Reshaping a nanobody against fungal Sm protein F

A tryptophan on one strand of fungal Sm protein F offered the most distinctive surface at this site: a broad aromatic ring with an arginine close by. The binder facing it was a 123-residue nanobody, numbered here sequentially along its chain. Nothing was measured: the structures were predicted, and each outcome came from comparing one modelled interface with another.

Target sequence: MSFAPLNPRPMLQDLVSRTVLVRLKWGEVEYKGTLVSVDSYMNLQLSGTEEYIADKPTGSLGQVLIRCNNVLWVRGADEGKDADAAMTG

Starting nanobody: QVQLVESGGGLVQAGGSLRLSCAASGRTSSIKDYAWFRQAPGKEREFVAAVDSSGGTDYADSVKGRFTISRDNAKNTVFLQMNSLKPEDTAVYYCAALGLERDSGGPVISFYWGQGTQVTVSS

Structure prediction before any mutation:
């Protein structure tokens, strides 16, 4: 049986129900919200979504569908990067 | 960063075959998955095929049994062998890659896209 590292597609599914940060290809746009679903085309549905442009908060959008061809990158954002490590350390 | 360049598109008659290639350059060590997507005029871009770092593959139902994705890790190249082509396969085909990188905030999943190559299947 293979024990190779997880591929990014399964990692995206593992992020479902977690807070994520999504960067778009253009406009210096990022969305931070709960990842509700990832469809078979890798489109992302977020809820509780906050929009940031050039690192400045610009609005709350609620539910947002982000088409995969607009995505530059995705990362987990639960309590930011190492907030738990800093708080619990 | 990663650049992806597709090649091999063209005009082919129905029932024919084409092989698409996609060469990756730049920080290619971060690439884990390659994929092909396609977009026909007036339609959304749709998934075609993917191959992971262990060689595992996945295909859209509409192309299963006709298309084969493969990768050559030494050359950072991914291929799409398209057989038994139909007019419905006419589209711009895009190479995509998912990379995994880390920074001080943890893992980052990056999406890379090529510029696309036109495939036209005449009846």
């Amino acid at each position: 049986m293979s024990f190779a590292p997880l591929n990014p597609r399964p990692m995206l599914q593992d992020l479902v129900s977690r807070t994520v940060l999504v960067r778009l290809k253009w406009g210096e746009v990022e969305y931070k919200g709960t990842l509700v679903s990832v469809d078979s085309y890798m489109n992302l549905q977020l809820s509780g979504t906050e929009e940031y442009i050039a690192d400045k908060p610009t609005g709350s959008l609620g539910q947002v569908l982000i088409r995969c061809n607009n995505v530059l990158w995705v990362r987990g954002a639960d309590e930011g990067k190492d907030a738990d490590a800093a708080m619990t350390g | 960063q990663v650049q992806l360049v597709e090649s091999g598109g063209g005009l082919v008659q129905a029932g024919g075959s084409l092989r698409l290639s996609c060469a990756a350059s730049g920080r290619t060590s971060s690439i884990k998955d390659y994929a092909w997507f396609r977009q026909a005029p007036g339609k959304e871009r749709e998934f075609v095929a993917a191959v992971d770092s262990s060689g595992g593959t996945d295909y859209a139902d509409s192309v299963k049994g006709r298309f084969t994705i493969s990768r050559d890790n030494a050359k950072n190249t991914v291929f799409l062998q398209m057989n038994s082509l139909k007019p419905e396969d006419t589209a711009v085909y895009y190479c995509a890659a998912l990379g995994l990188e880390r920074d001080s905030g943890g893992p980052v999943i990056s999406f890379y896209w090529g510029q696309g190559t036109q495939v036209t299947v005449s009846s």

In the starting model, the nanobody's third binding loop, CDR3, ran alongside the target strand that carries Trp73 and Arg75. Binder residues Ile109 and Phe111 formed backbone hydrogen bonds with the target's Val74 and Leu72, respectively, much as neighboring strands do in a sheet. Their side chains lay among hydrophobic target residues, including Met11 and Leu12 on a helix. Each mutant was built on the running best and compared with it, beginning with this design.

Mutant 1. S110K, in CDR3, outperformed the starting design in silico and became the running best. The binder's short serine had only grazed the target's Leu72 and Trp73, whereas lysine lay against the tryptophan. Lysine has a long hydrocarbon stem beneath its charged tip, and the extra surface it offered the ring probably explained the gain.

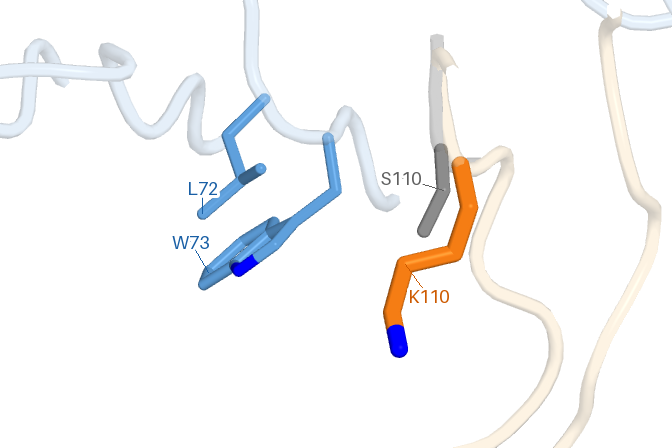
S110K beside the target's Leu72 and Trp73, with the old side chain in gray, the new one in orange and target residues in blue. Only one of the repeated predictions is pictured each time, with dashes for its possible hydrogen bonds; the discussion ignores those that don't recur across predictions.

Mutant 2. With D52S in CDR2 and K110S in CDR3, the nanobody underperformed badly in silico and could no longer be placed reliably on the target. Lys110 had rested on the target's Trp73, while Asp52 had only brushed its Asn7. The starting design had also carried Ser110, which cast suspicion on D52S, although so faint a contact did not explain the collapse.

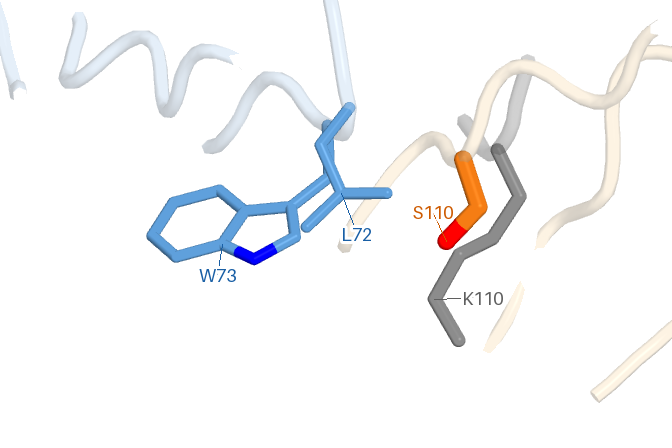
K110S with the target's Leu72 and Trp73.

Mutant 3. Pairing K32L in CDR1 with L98V in CDR3 gave a design that underperformed in silico. Position 32 stayed marginal, trading a light touch on the target's Leu6 for equally light ones on Arg9 and Met11. The binder's Leu98 had reached both Pro8 and Met42 of the target, but the shorter valine reached only Met42. That lost packing may have mattered, though the mutations were not separated.

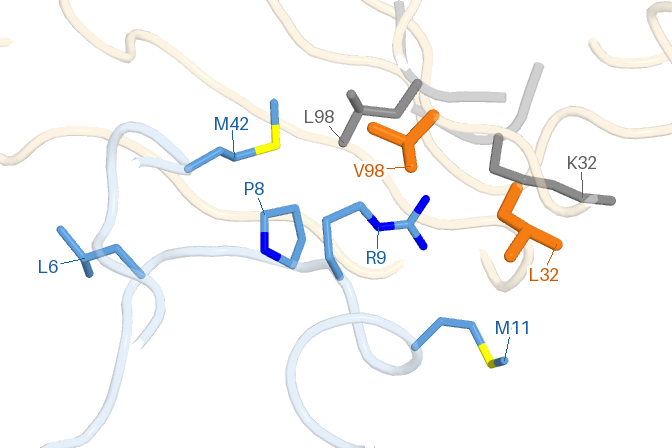
L98V and K32L among the target's Leu6, Pro8, Arg9, Met11 and Met42.

Mutant 4. The CDR3 mutations L100D, G105R and K110R together outperformed the running best in silico, and all three were carried forward. Asp100 kept the leucine's contact with the target's Met11, and Arg110 kept the lysine's contact with its Trp73. Where the binder's Gly105 had scarcely met the target's Arg75, the new arginine leaned against it. Like charges repel, but the flat ends of arginines can stack, so the added contact may have outweighed that cost. No single mutation could be credited.

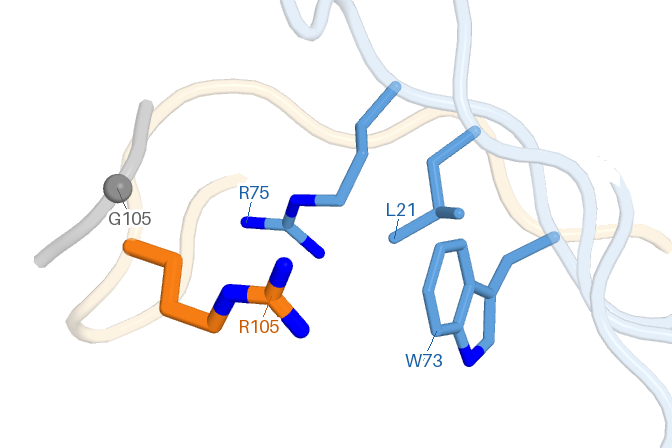
G105R near the target's Leu21, Trp73 and Arg75.

Mutant 5. D33K in CDR1 and I109V in CDR3 produced a nanobody that outperformed in silico and took over as the running best. Asp33 had by then no consistent partner, whereas Lys33 reached the target's Met42. Val109 preserved the isoleucine's contacts with the target's Met11 and Leu12 and its backbone bond to Val74. Around the target's Met11, the binder's Leu98 withdrew, Pro107 moved into contact, and Asp100 gained a hydrogen bond to the backbone. The smaller valine may have let the loop settle differently against the helix, though Lys33 could also have contributed.

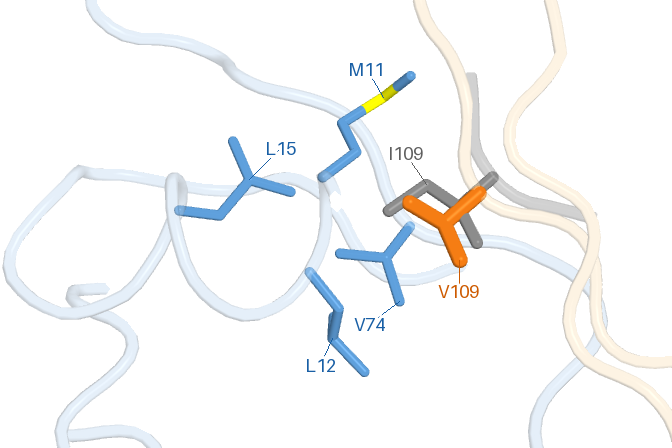
I109V with the target's Met11, Leu12, Leu15 and Val74.

Mutant 6. K32Y in CDR1, combined with V109I in CDR3, underperformed in silico. Unlike the lysine, which had no regular partner, Tyr32 touched the target's Met11 and hydrogen-bonded to the backbone of Leu12. Ile109 made the same contacts as valine. However, the binder's Asp100 and Pro107 both came away from the target's Met11, and the aspartate's hydrogen bond went too. The new contacts apparently did not make up for those displaced.

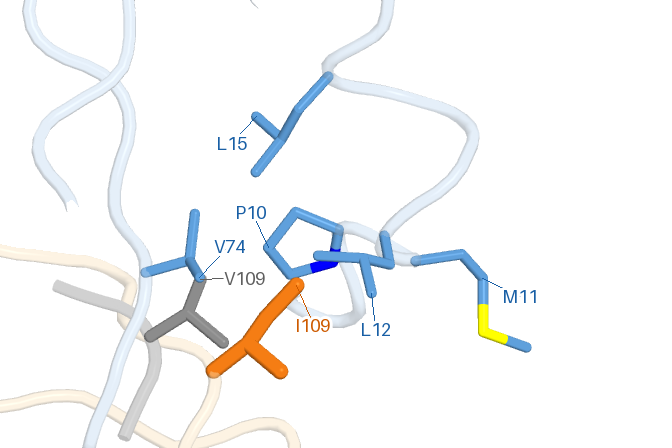
V109I with the target's Pro10, Met11, Leu12, Leu15 and Val74.

Mutant 7. L98V and D100L, both in CDR3, underperformed by a wide margin in silico. Val98 kept contact with the target's Met42 and added Met11. Leu100 also touched Met11, but its hydrocarbon side chain could not replace the aspartate's hydrogen bond. Elsewhere, the binder's Phe111 exchanged the target's Val74 for Met42, Phe37 left Met42, and Pro107 left Met11. The pair seemed to have disturbed packing well beyond its own positions.

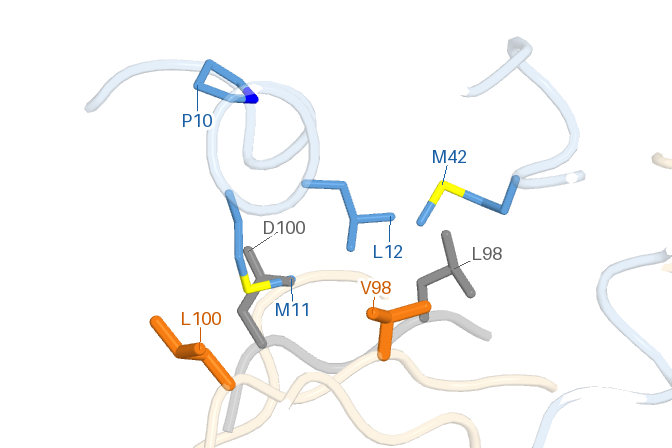
L98V and D100L near the target's Pro10, Met11, Leu12 and Met42.

Mutant 8. K32N in CDR1, D58E in CDR2 and R110I in CDR3 roughly matched the running best in silico and were not kept. Asn32 found the target's Pro10, and the longer Glu58 turned a glancing contact with its Ser40 into a fuller one. Ile110 only skimmed the target's Leu72 and Trp73, giving up the arginine's hold on the ring but also removing a positive charge near the target's Arg75. Either gains and losses cancelled, or none of these changes mattered much.

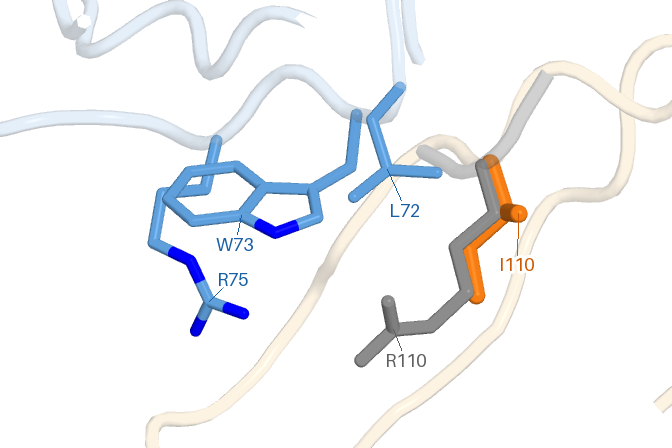
R110I beside the target's Leu72, Trp73 and Arg75.

Mutant 9. A nanobody with D100I and V108Y in CDR3 underperformed severely in silico. Ile100 stayed against the target's Met11 without the hydrogen bond, and the binder's Pro107 lost its contact there. Tyr108 met the same target residues as valine, Trp73 and Arg75, while the binder's Arg110 moved away from Arg75 and touched Leu72. A hydrophobic residue at position 100 had again accompanied a large drop, but the bulky tyrosine could have shared the responsibility.

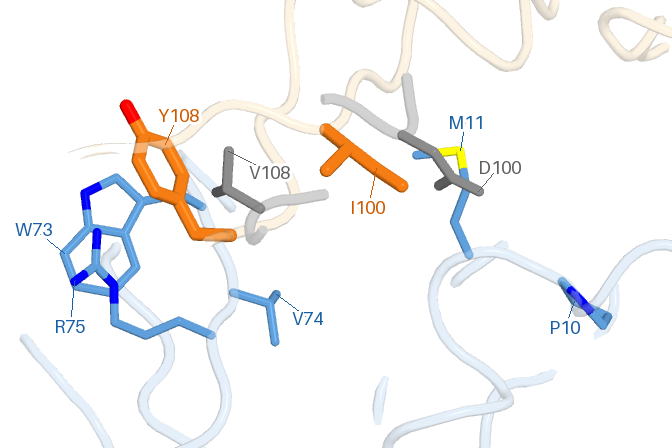
V108Y and D100I with the target's Pro10, Met11, Trp73, Val74 and Arg75.

Mutant 10. A96M, G106E and V109M, all in CDR3, greatly underperformed in silico. Met96 pressed on the target's Met42, which alanine had hardly reached, while the binder's Leu98 lost that contact. Glu106 swapped glycine's faint touch on the target's Arg75 for faint ones on Arg18, Gly76 and Ala77, and Met109 kept valine's partners. The binder's Pro107 gained a backbone bond to the target's Gly76, but Asp100 lost its bond to Met11. Three larger side chains may have crowded the loop out of position.

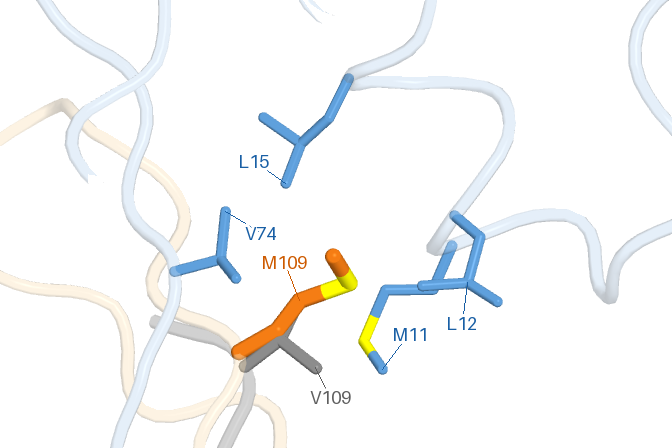
V109M with the target's Met11, Leu12, Leu15 and Val74.

Mutant 11. On its own, the CDR3 mutation P107R underperformed in silico. Proline had sat against the target's Met11, whereas arginine hydrogen-bonded to that residue's backbone and formed a salt bridge with the target's Asp14. The binder's Lys32 and Leu98 also met Met11, but Asp100 lost its hydrogen bond. Proline restricts the backbone, and the loop shape it supported was perhaps worth more than the new polar contacts.

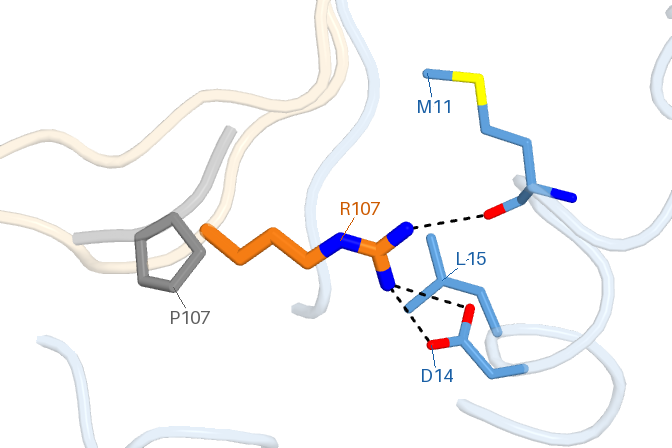
P107R near the target's Met11, Asp14 and Leu15, with the old binder laid onto the new pose.

Mutant 12. V109I, this time alone, underperformed the running best in silico. Isoleucine retained the contacts with the target's Met11, Leu12 and Val74, yet the whole pose shifted. The binder's Asp100 and Pro107 left the target's Met11, breaking the aspartate's hydrogen bond, as Lys32 and Leu98 moved in and Phe111 met the target's Leu12. One extra carbon thus seemed enough to reposition the loop. This reversal also suggested that valine had contributed to the gain in mutant 5.

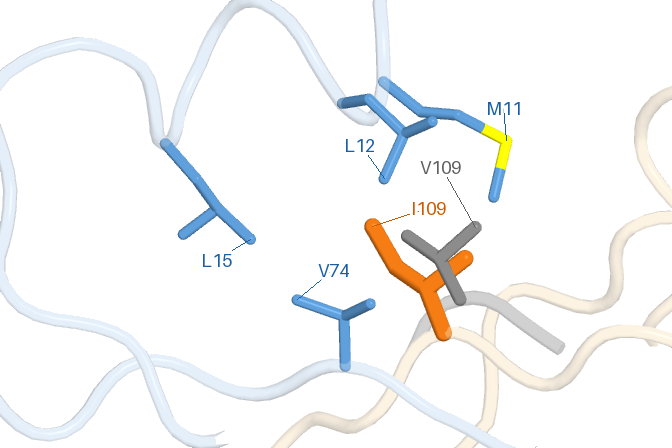
V109I among the target's Met11, Leu12, Leu15 and Val74.

Mutant 13. The single mutation V109M underperformed heavily in silico. Methionine touched the target's Met11 and Leu12 and kept the backbone bond to Val74, just as valine had, so the contacts alone did not explain the drop. Valine is compact and branches close to the backbone, which favors strand geometry. A longer, more flexible chain may have suited this space poorly, and it could have accounted for much of the loss in mutant 10.

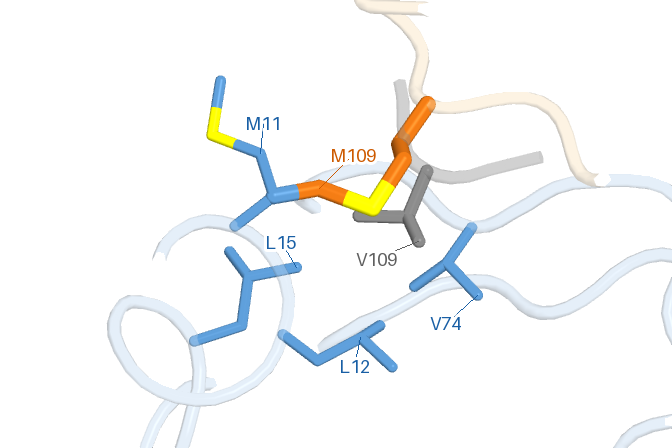
V109M among the target's Met11, Leu12, Leu15 and Val74.

Mutant 14. P107Y underperformed by a large margin in silico. The tyrosine lay against the target's Leu15 instead of Met11. As with arginine at this position, the binder's Lys32 and Leu98 moved onto the target's Met11 and Asp100 lost its hydrogen bond. Two chemically different replacements had caused a similar rearrangement, suggesting that proline's small, rigid ring helped to organize the loop.

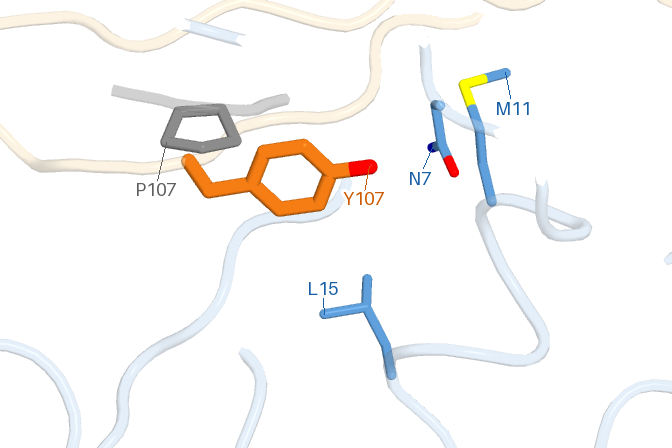
P107Y with the target's Asn7, Met11 and Leu15.

Mutant 15. F111N, in CDR3, drastically underperformed in silico, and its position on the target became uncertain. The binder's Phe111 had nestled against the target's Val71, Leu72 and Val74 while bonding to the backbone of Leu72. Asparagine has the same backbone groups, but its small polar side chain cannot cover a hydrophobic patch as a phenyl ring does. The ring therefore appeared to be an anchor.

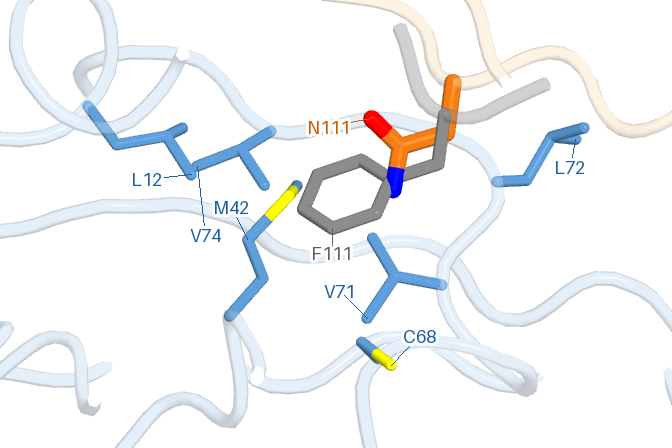
F111N with the target's Leu12, Met42, Cys68, Val71, Leu72 and Val74.

Mutant 16. Combining R105P, V109G and F111Y in CDR3 gave a mutant that underperformed sharply in silico, with no dependable model of the complex. Proline removed the side chain that had leaned on the target's Arg75, and glycine removed the one against its Met11 and Leu12. Tyrosine added a hydroxyl to a ring that had faced hydrophobic residues. Any of these could have been costly, and their effects could not be told apart.

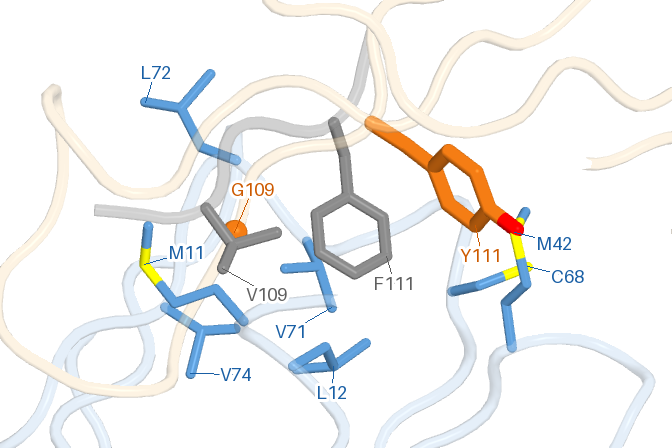
F111Y and V109G, laid onto the earlier design's pose, with the target's Met11, Leu12, Met42, Cys68, Val71, Leu72 and Val74.

Mutant 17. R105S, P107Y and V109I together underperformed markedly in silico, leaving the binding geometry unresolved. These CDR3 positions had touched the target's Arg75, Met11 and Leu12. Tyr107 and Ile109 had each been unfavorable alone, so the result said little about shortening the binder's Arg105 to serine.

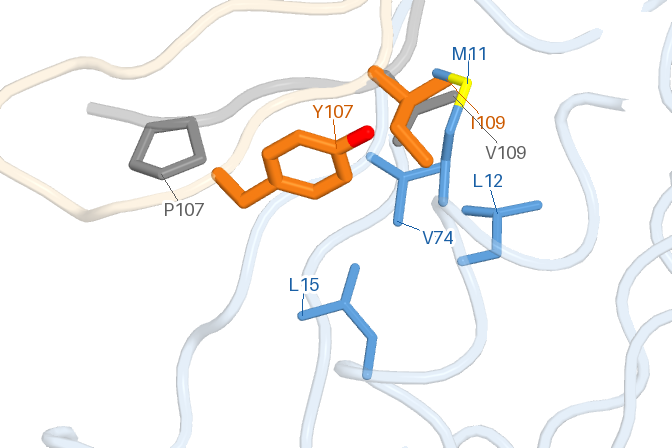
V109I and P107Y with the target's Met11, Leu12, Leu15 and Val74.

Mutant 18. With D100L, V109I and R110S in CDR3, the nanobody underperformed steeply in silico and found no convincing placement. The mutations removed the carboxylate that had bonded to the target's Met11, enlarged the side chain against its Leu12, and shortened the one on its Trp73. The loop was plausibly weakened along both helix and strand, although only V109I had been tested alone in this background.

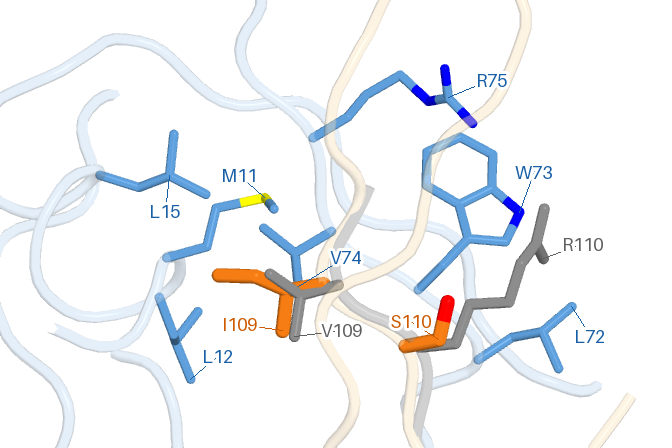
V109I and R110S, laid onto the earlier design's pose, with the target's Met11, Leu12, Leu15, Leu72, Trp73, Val74 and Arg75.

Mutant 19. S54L, in CDR2, performed about as well in silico as the running best and was not retained. Serine had made no lasting contact, whereas leucine reached the target's Asn7. A hydrophobic side chain meeting a polar residue at the margin of the site apparently added little.

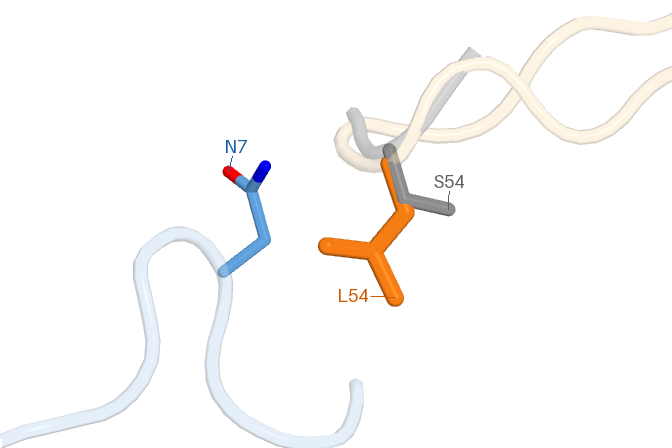
S54L beside the target's Asn7.

The best design overall was mutant 5, which carried D33K, L100D, G105R, I109V and S110R relative to the start. It far outperformed the starting nanobody in silico, and its interface was predicted with confidence, although whether it really binds remained unknown.

Final nanobody: QVQLVESGGGLVQAGGSLRLSCAASGRTSSIKKYAWFRQAPGKEREFVAAVDSSGGTDYADSVKGRFTISRDNAKNTVFLQMNSLKPEDTAVYYCAALGDERDSRGPVVRFYWGQGTQVTVSS

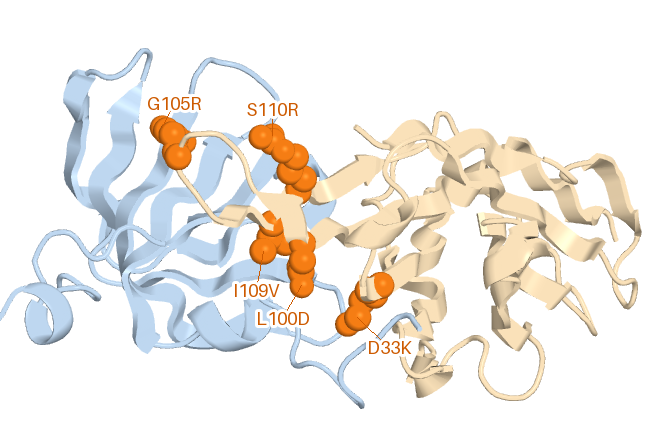
The whole final complex, with the target in pale blue, the binder in pale orange and the side chains that differ from the start as orange spheres.

For this target, the predictions favored a CDR3 paired backbone to backbone with the target's Leu72 and Val74. They favored phenylalanine at binder position 111 to cover the hydrophobic patch there, and a compact valine at 109 against the target's Met11 and Leu12. Beside that helix, they preferred proline at binder position 107 and a hydrogen-bonding aspartate at 100, although the aspartate was never changed alone.

On the target's Trp73, a long side chain at binder position 110 was favored over serine, but isoleucine was tolerated alongside other mutations. The binder's Val108 and Arg105 rested against the target's Arg75, and Asp103 formed a salt bridge with it. The binder's Lys33, Phe37 and Leu98 surrounded the target's Met42, while framework residues Arg45, Phe47 and Trp113 completed the interface. The individual worth of these supporting contacts was not established.

The predictions argued against a small polar residue at binder position 111, anything larger than valine at 109, and bulky replacements for Pro107. Less directly, they also disfavored hydrophobic residues at 100. Extra contacts from binder positions 32 and 54 brought no evident benefit, and even a new salt bridge did not pay off when the loop's existing fit against the target's Met11 was disturbed.